# Editing a minibinder against an anti-sigma factor antagonist

The target is an anti-sigma factor antagonist from the Bacteroidota/Chlorobiota group, or possibly one domain of it.

Target sequence: MTQFLKIDNRDYLIITPGYKSIDASVSNEFKEKLINIIDEGNSYILIDLINVRYIDSIGLAGLISILKNTKDNGDIALSNLSETVKTYFRLTRMDRVFKLYNN

Starting binder, a helical design of 92 residues: SDEEIKIGMELAGIVKEAVDARRDKGEEVSVEETMEKIRDVLEENGVSEERIEKILEIAEEVLEEAFENIFDEKFVKIGVDSFFLRVLAYLN

Backbone model:
Amino acid sequence: MTQFLKIDNRDYLIITPGYKSIDASVSNEFKEKLINIIDEGNSYILIDLINVRYIDSIGLAGLISILKNTKDNGDIALSNLSETVKTYFRLTRMDRVFKLYNN
Amino acid sequence: SDEEIKIGMELAGIVKEAVDARRDKGEEVSVEETMEKIRDVLEENGVSEERIEKILEIAEEVLEEAFENIFDEKFVKIGVDSFFLRVLAYLN
């Protein structure tokens, strides 16, 4: 079930992937889903990572690719990062690239 | 793009190879030599000089830290990941 959250006067479509890990095995599938959502007109997306325990560099590279493609007319924000994922973002400086929330 | 990811992976591979050669084989691989390899790949792929300079700044930082912590495999892996991901943020 999809919901929206208003951030900075924009409606972000909330998606909650069921993956425990976002890595090479799911990265293409997840990118395709995000591209389809954007093509349907939802270029402001909040990805709720409540179920995600791990992200590797390939999975994160896919998210960076999508973020860069929306930079002029959209945004990809992330929420509910586990402590392990949050630490990985900090150590790789990806907390400076993505907007991070708790919702 | 897929092309940017491939370039980023190639550059990350250059960094990893330099660290492995120095750690595993005792080779005198310098930061400068590694940065020249990175520059060559970026030039071959048409990356602008402005972006090359920024990527080389990241590479220098990552290489210096990796060489200082060369036996800490987790630290080195995080450094290589950081380089890969940060390069993707700068490639268009």

The site is largely helical, with nonpolar target residues such as I58, L60, A61, I64, Y88 and M94 alongside the positively charged K31, K68 and R93. All structures and binding effects here are computed, not measured.

Each variant is built on and compared with the template, the best design so far. Edited positions belong to the binder.

## F84E + N92D

Q: Binder F84, in helix 4, rests against target S57, I58 and A61, while the terminal N92 grazes target K68. What happens when both become acidic?

A: The variant is predicted to bind much more weakly, and no reliable pose emerges. Placing a charge against nonpolar I58 and A61 is probably costly, though N92D may contribute.

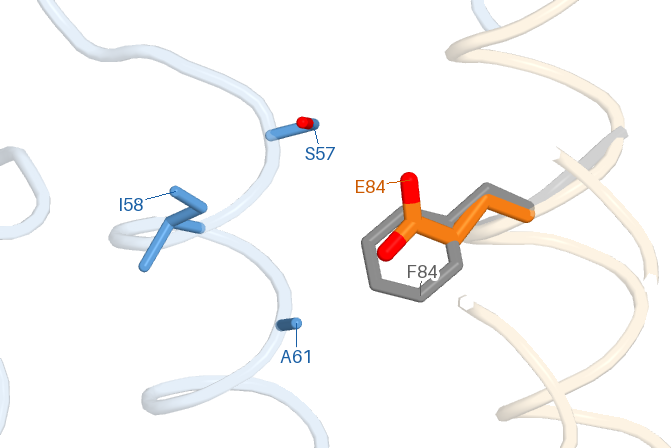
F84E beside target S57, I58 and A61, with the old side chain gray, the new one orange and target residues blue. Each close-up shows one of several predicted models, with close polar atoms joined by dashes; the text counts only contacts that most of the models share.

## E4P

Q: Binder E4, in helix 1, forms a salt bridge with target K68. What does proline do here?

A: Predicted binding is about the same, so the template stays. The bridge disappears, while binder L88 picks up target I64. The bridge seems dispensable, and proline is often tolerated near the start of a helix.

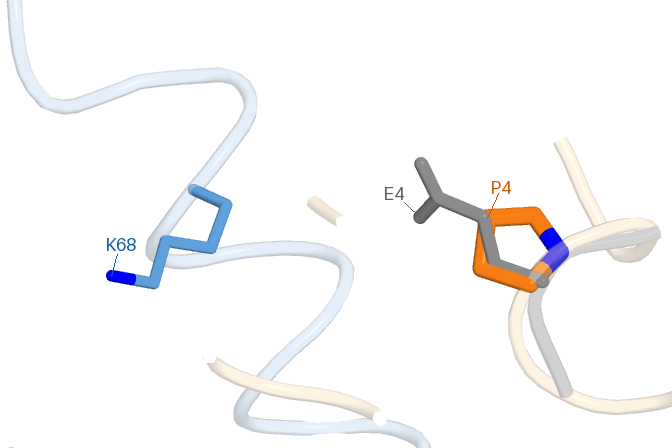
E4P with target K68.

## I78S + S82M

Q: In helix 4, binder I78 leans on target Y88 and L91, and binder S82 on target T92. How does shrinking one and enlarging the other work out?

A: This variant is predicted to bind far more weakly and cannot be placed with confidence. Serine may give up nonpolar packing, methionine may crowd T92, or both.

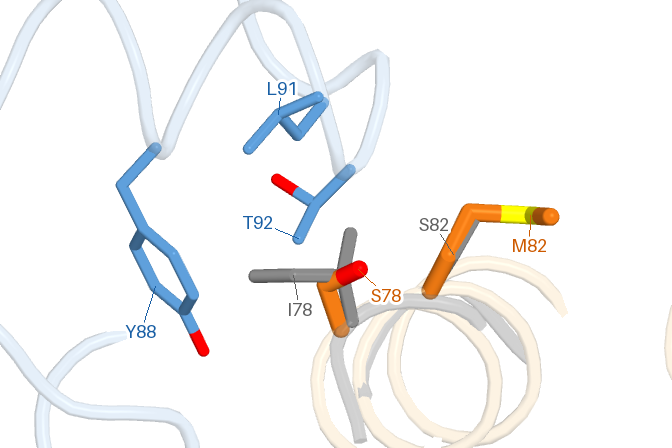
I78S and S82M with target Y88, L91 and T92.

## L42A

Q: Binder L42, in helix 2, has no lasting contact with the target. Does trimming it matter?

A: The variant is predicted to bind more tightly and becomes the template. A42 does not reach the target either, so contacts leave the gain unexplained.

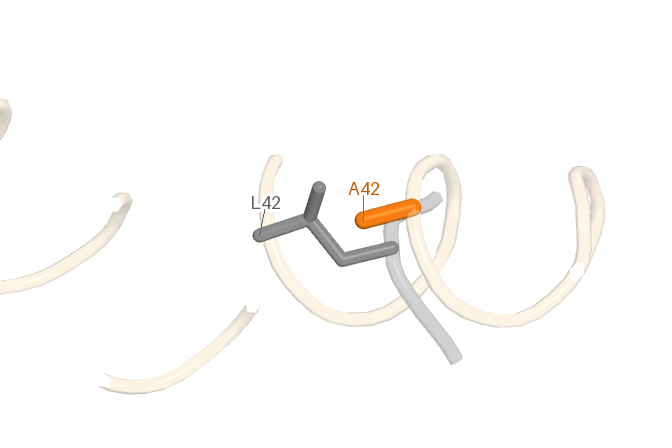
L42A, with no target residue near enough to draw.

## M9T + L88G

Q: Binder M9, in helix 1, meets target I58. Binder L88, in helix 4, covers target A61 and I64, and its backbone hydrogen-bonds to target K68. What if both shrink?

A: The pair is predicted to bind much more weakly. T9 loses I58, and G88 only brushes I64. Binder A89 takes over the backbone bond, and the salt bridges from binder D2 and E4 to target K31 and K68 vanish. Lost nonpolar packing and glycine's poor fit in helices are plausible causes.

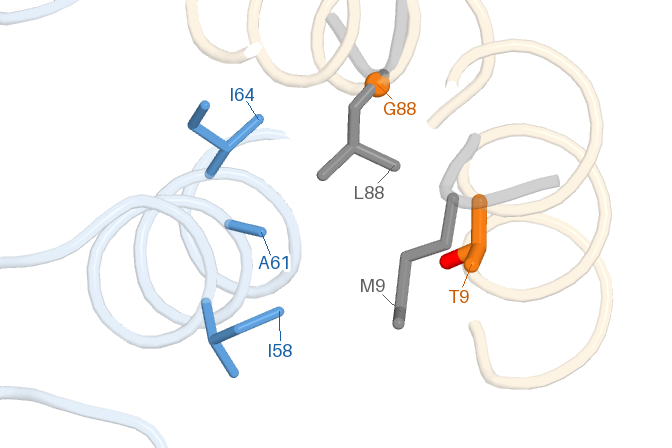
M9T and L88G with target I58, A61 and I64.

## I78L + L85V

Q: Binder I78 touches target Y88 and L91, while binder L85, in helix 4, nestles among target S57, L60, A61, I64, T92 and M94. Are similar nonpolar residues interchangeable here?

A: The variant is predicted to bind far more weakly, with no dependable pose. Valine may be too short for the pocket, but the changed shape at 78 could also matter.

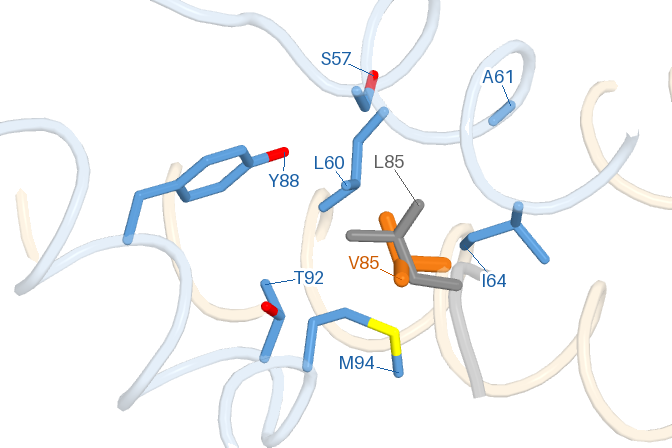
L85V amid target S57, L60, A61, I64, Y88, T92 and M94.

## D81E + L88F

Q: Binder D81, in helix 4, lies against target S57 and Y88 and hydrogen-bonds to the latter. Binder L88 contacts target A61, I64 and K68. What if both grow?

A: Together they are predicted to bind much more weakly. E81 keeps the hydrogen bond but stops packing against Y88. F88 still covers A61 and I64, but its backbone bond to K68 passes to binder A89. Binder L85 loses I64, and the D2 and E4 salt bridges break, suggesting that extra bulk shifts the binder.

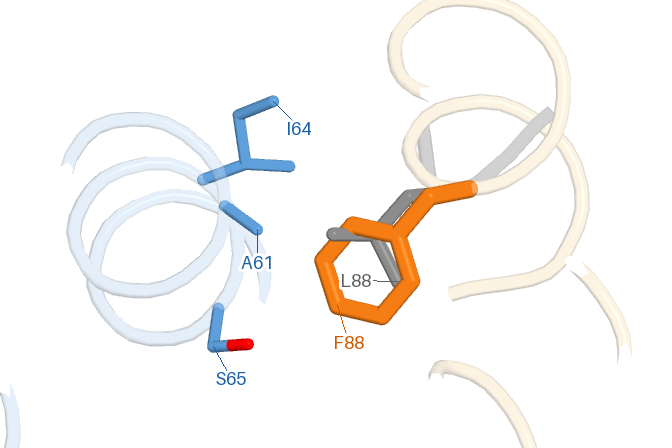
L88F with target A61, I64 and S65.

## S1L + E61D

Q: Binder S1 makes a backbone hydrogen bond to target S65, and binder E61, in helix 3, a salt bridge to target R93. What follows from a nonpolar first residue and a shorter acid?

A: Predicted binding hardly changes, and neither edit is kept. L1 lets go of the target, while D61 still pairs with R93. Either acid apparently serves, and the S65 bond seems optional.

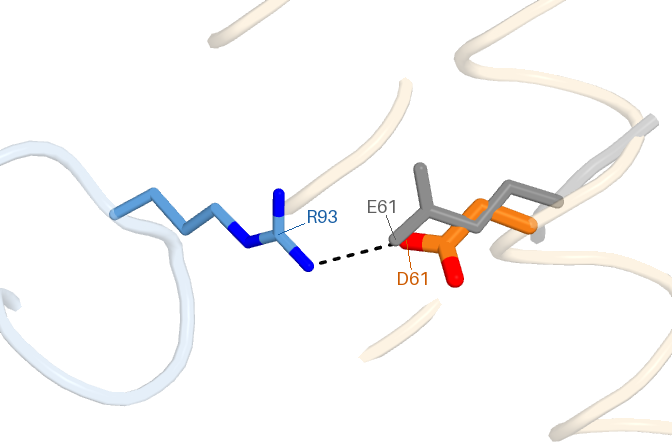
E61D with target R93.

## E61L

Q: What if binder E61, the partner of target R93, becomes leucine?

A: The variant is predicted to bind far more weakly. L61 makes no persistent target contact. Since aspartate is tolerated, the negative charge is probably what counts, perhaps partly because it offsets binder R86, which sits close to the like-charged R93.

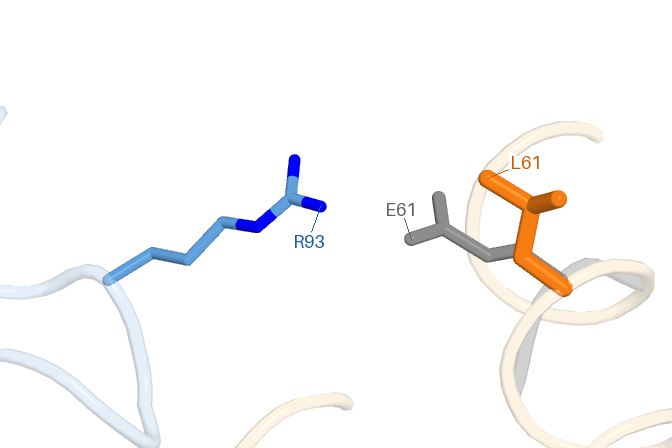
E61L with target R93.

## D40K + A89L

Q: Binder D40, in helix 2, is off the interface, and binder A89, in helix 4, just skims target I64 and K68. What do a charge reversal and a larger side chain bring?

A: This variant is predicted to bind more tightly, and both edits enter the template. L89 reaches target V97, while K40 stays clear of the target. The added nonpolar packing is a likely reason, though neither edit is tested alone.

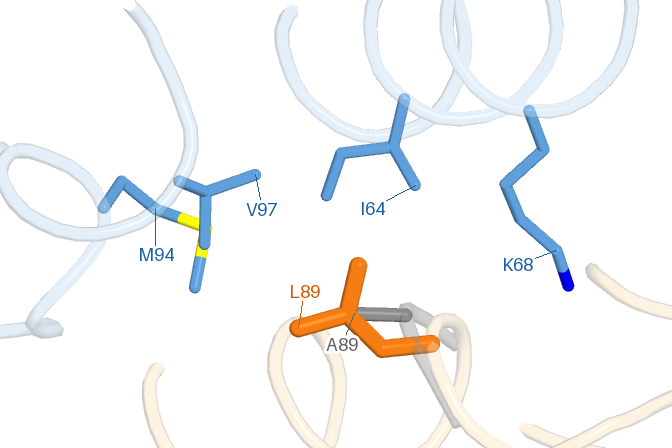
A89L with target I64, K68, M94 and V97.

## S30T + F75V

Q: Neither binder S30, in a loop, nor binder F75, in helix 4, holds a contact with the target. What comes of replacing them?

A: Binding is predicted to be essentially unchanged, and the template stands. T30 and V75 also stay off the target, which may explain the tolerance.

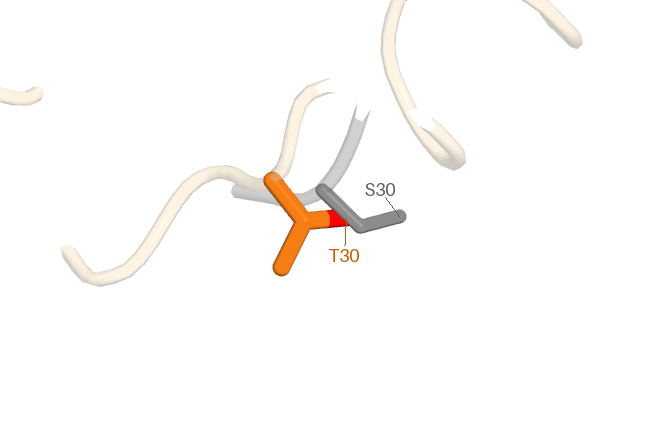
S30T, with no target residue close enough to show.

## S1V + L91F

Q: Near opposite ends of the binder, S1 and L91 make backbone hydrogen bonds to target S65 and K68, respectively. How do valine and phenylalanine fare?

A: The variant is predicted to bind more weakly. V1 loses S65 and only grazes target K31, while F91 keeps its bond. The S65 bond was lost earlier without evident cost, so the contacts offer no clear explanation.

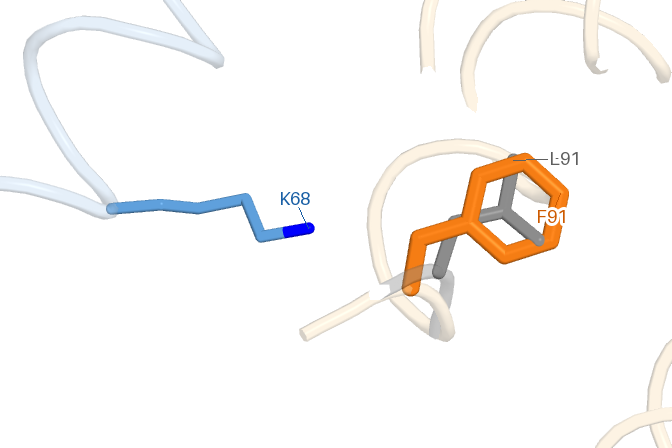
L91F with target K68.

## L85Y

Q: Binder L85 occupies the pocket lined by target S57, L60, A61, I64, T92 and M94. How does tyrosine compare?

A: It is predicted to bind much more weakly. Y85 gains packing and a hydrogen bond with target Y88 but loses A61. Binder D81, F84 and R86 also stop packing against target S57, I58 and R93, respectively. The ring probably pushes its neighbors out of place, costing more than the new bond returns.

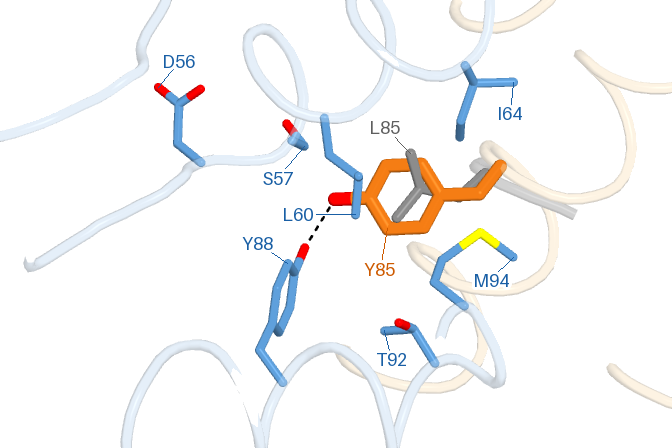
L85Y with target residues including S57, L60, I64, Y88, T92 and M94.

## E53Q + V87A

Q: Binder E53, in helix 3, and V87, in helix 4, have no stable target contacts. What happens when one loses its charge and the other some bulk?

A: The pair is predicted to bind more tightly and is carried forward. Neither new residue engages the target, so any benefit is presumably indirect and cannot be assigned to one edit.

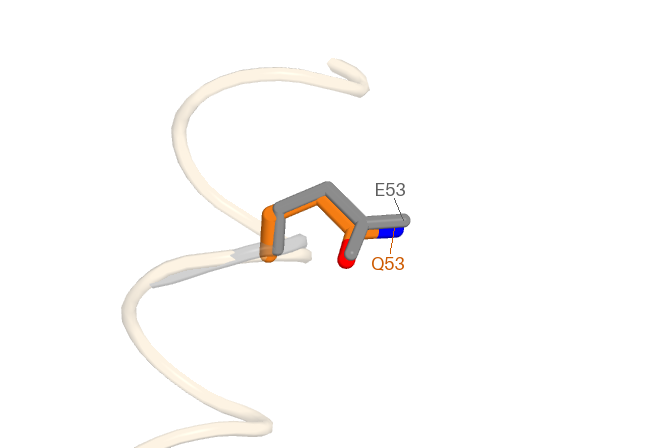
E53Q, with no target residue within drawing range.

## I78P + R86T

Q: Binder I78 rests on target Y88 and L91, and binder R86 lies against target R93 despite their like charges. What do proline and threonine do in helix 4?

A: The variant is predicted to bind far more weakly. P78 retains only L91, and T86 brushes target T92 and M94. Binder E65 gains a salt bridge to R93, and binder S82 a hydrogen bond to T92's backbone. However, binder S1, D2 and I5 lose target S65, K31 and A61, respectively. Proline may distort the helix, though R86T could share the cost.

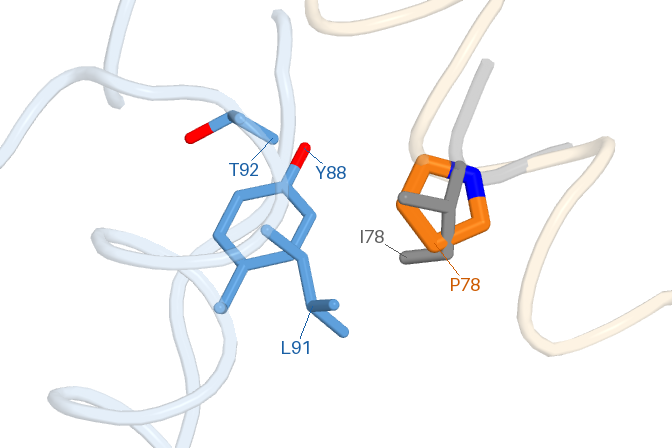
I78P with target Y88, L91 and T92.

## L85I

Q: Binder L85 sits among target S57, L60, A61, I64, T92 and M94. What about its isomer, isoleucine?

A: This variant is predicted to bind more weakly. I85 touches the same residues, so contacts alone do not explain the drop. Branching nearer the backbone may suit the pocket or the helix less well.

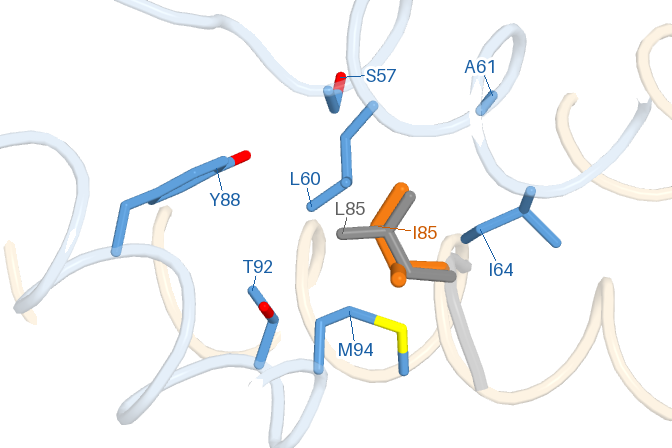
L85I amid target S57, L60, A61, I64, Y88, T92 and M94.

## I5Q + L85Q

Q: Binder I5, in helix 1, touches target A61, which also lines the pocket around binder L85. What if both become glutamine?

A: The variant is predicted to bind much more weakly, and its pose is uncertain. Polar amides probably sit poorly on this nonpolar surface, though their separate effects are unknown.

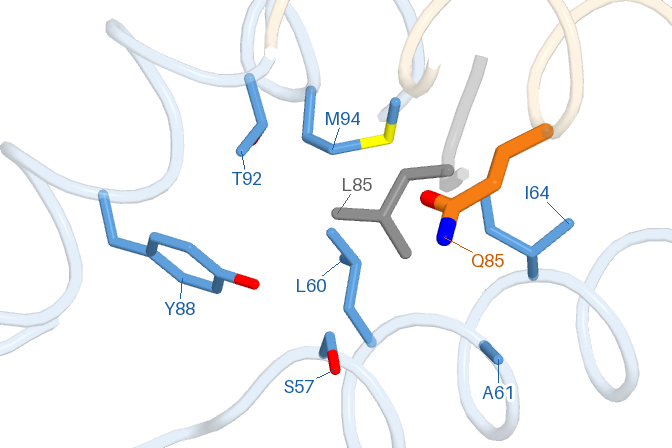
L85Q amid target S57, L60, A61, I64, Y88, T92 and M94.

## The final design

The best design carries D40K + L42A + E53Q + V87A + A89L. It is predicted to bind far more tightly than the start, with a confidently modelled interface.

Final sequence: SDEEIKIGMELAGIVKEAVDARRDKGEEVSVEETMEKIRKVAEENGVSEERIQKILEIAEEVLEEAFENIFDEKFVKIGVDSFFLRALLYLN

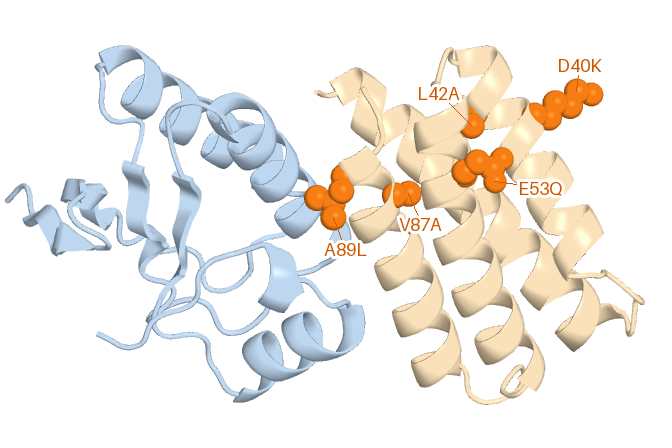
The final complex, with the target pale blue, the binder pale orange and side chains that differ from the start as orange spheres.

## What this target wants

The predictions favor a closely fitted, mostly nonpolar face on binder helix 4. At its center, position 85 prefers leucine in the pocket around target L60, A61, I64 and M94: isoleucine fits less well and tyrosine much less. Binder I78, F84 and L88 flank it, D81 hydrogen-bonds to target Y88, and the small S82 meets target T92. Helix 1 adds nonpolar I5 and M9. These supporting residues are worth keeping, although the evidence comes from paired edits.

The predictions also favor an acid at binder 61, facing target R93, and, more tentatively, leucine at binder 89, reaching target V97. The contacts of binder S1 and E4 appear expendable, and edits away from the interface can help. Avoid removing the charge at 61, putting polar groups on the nonpolar face, adding bulk at 85, or placing glycine or proline in helix 4.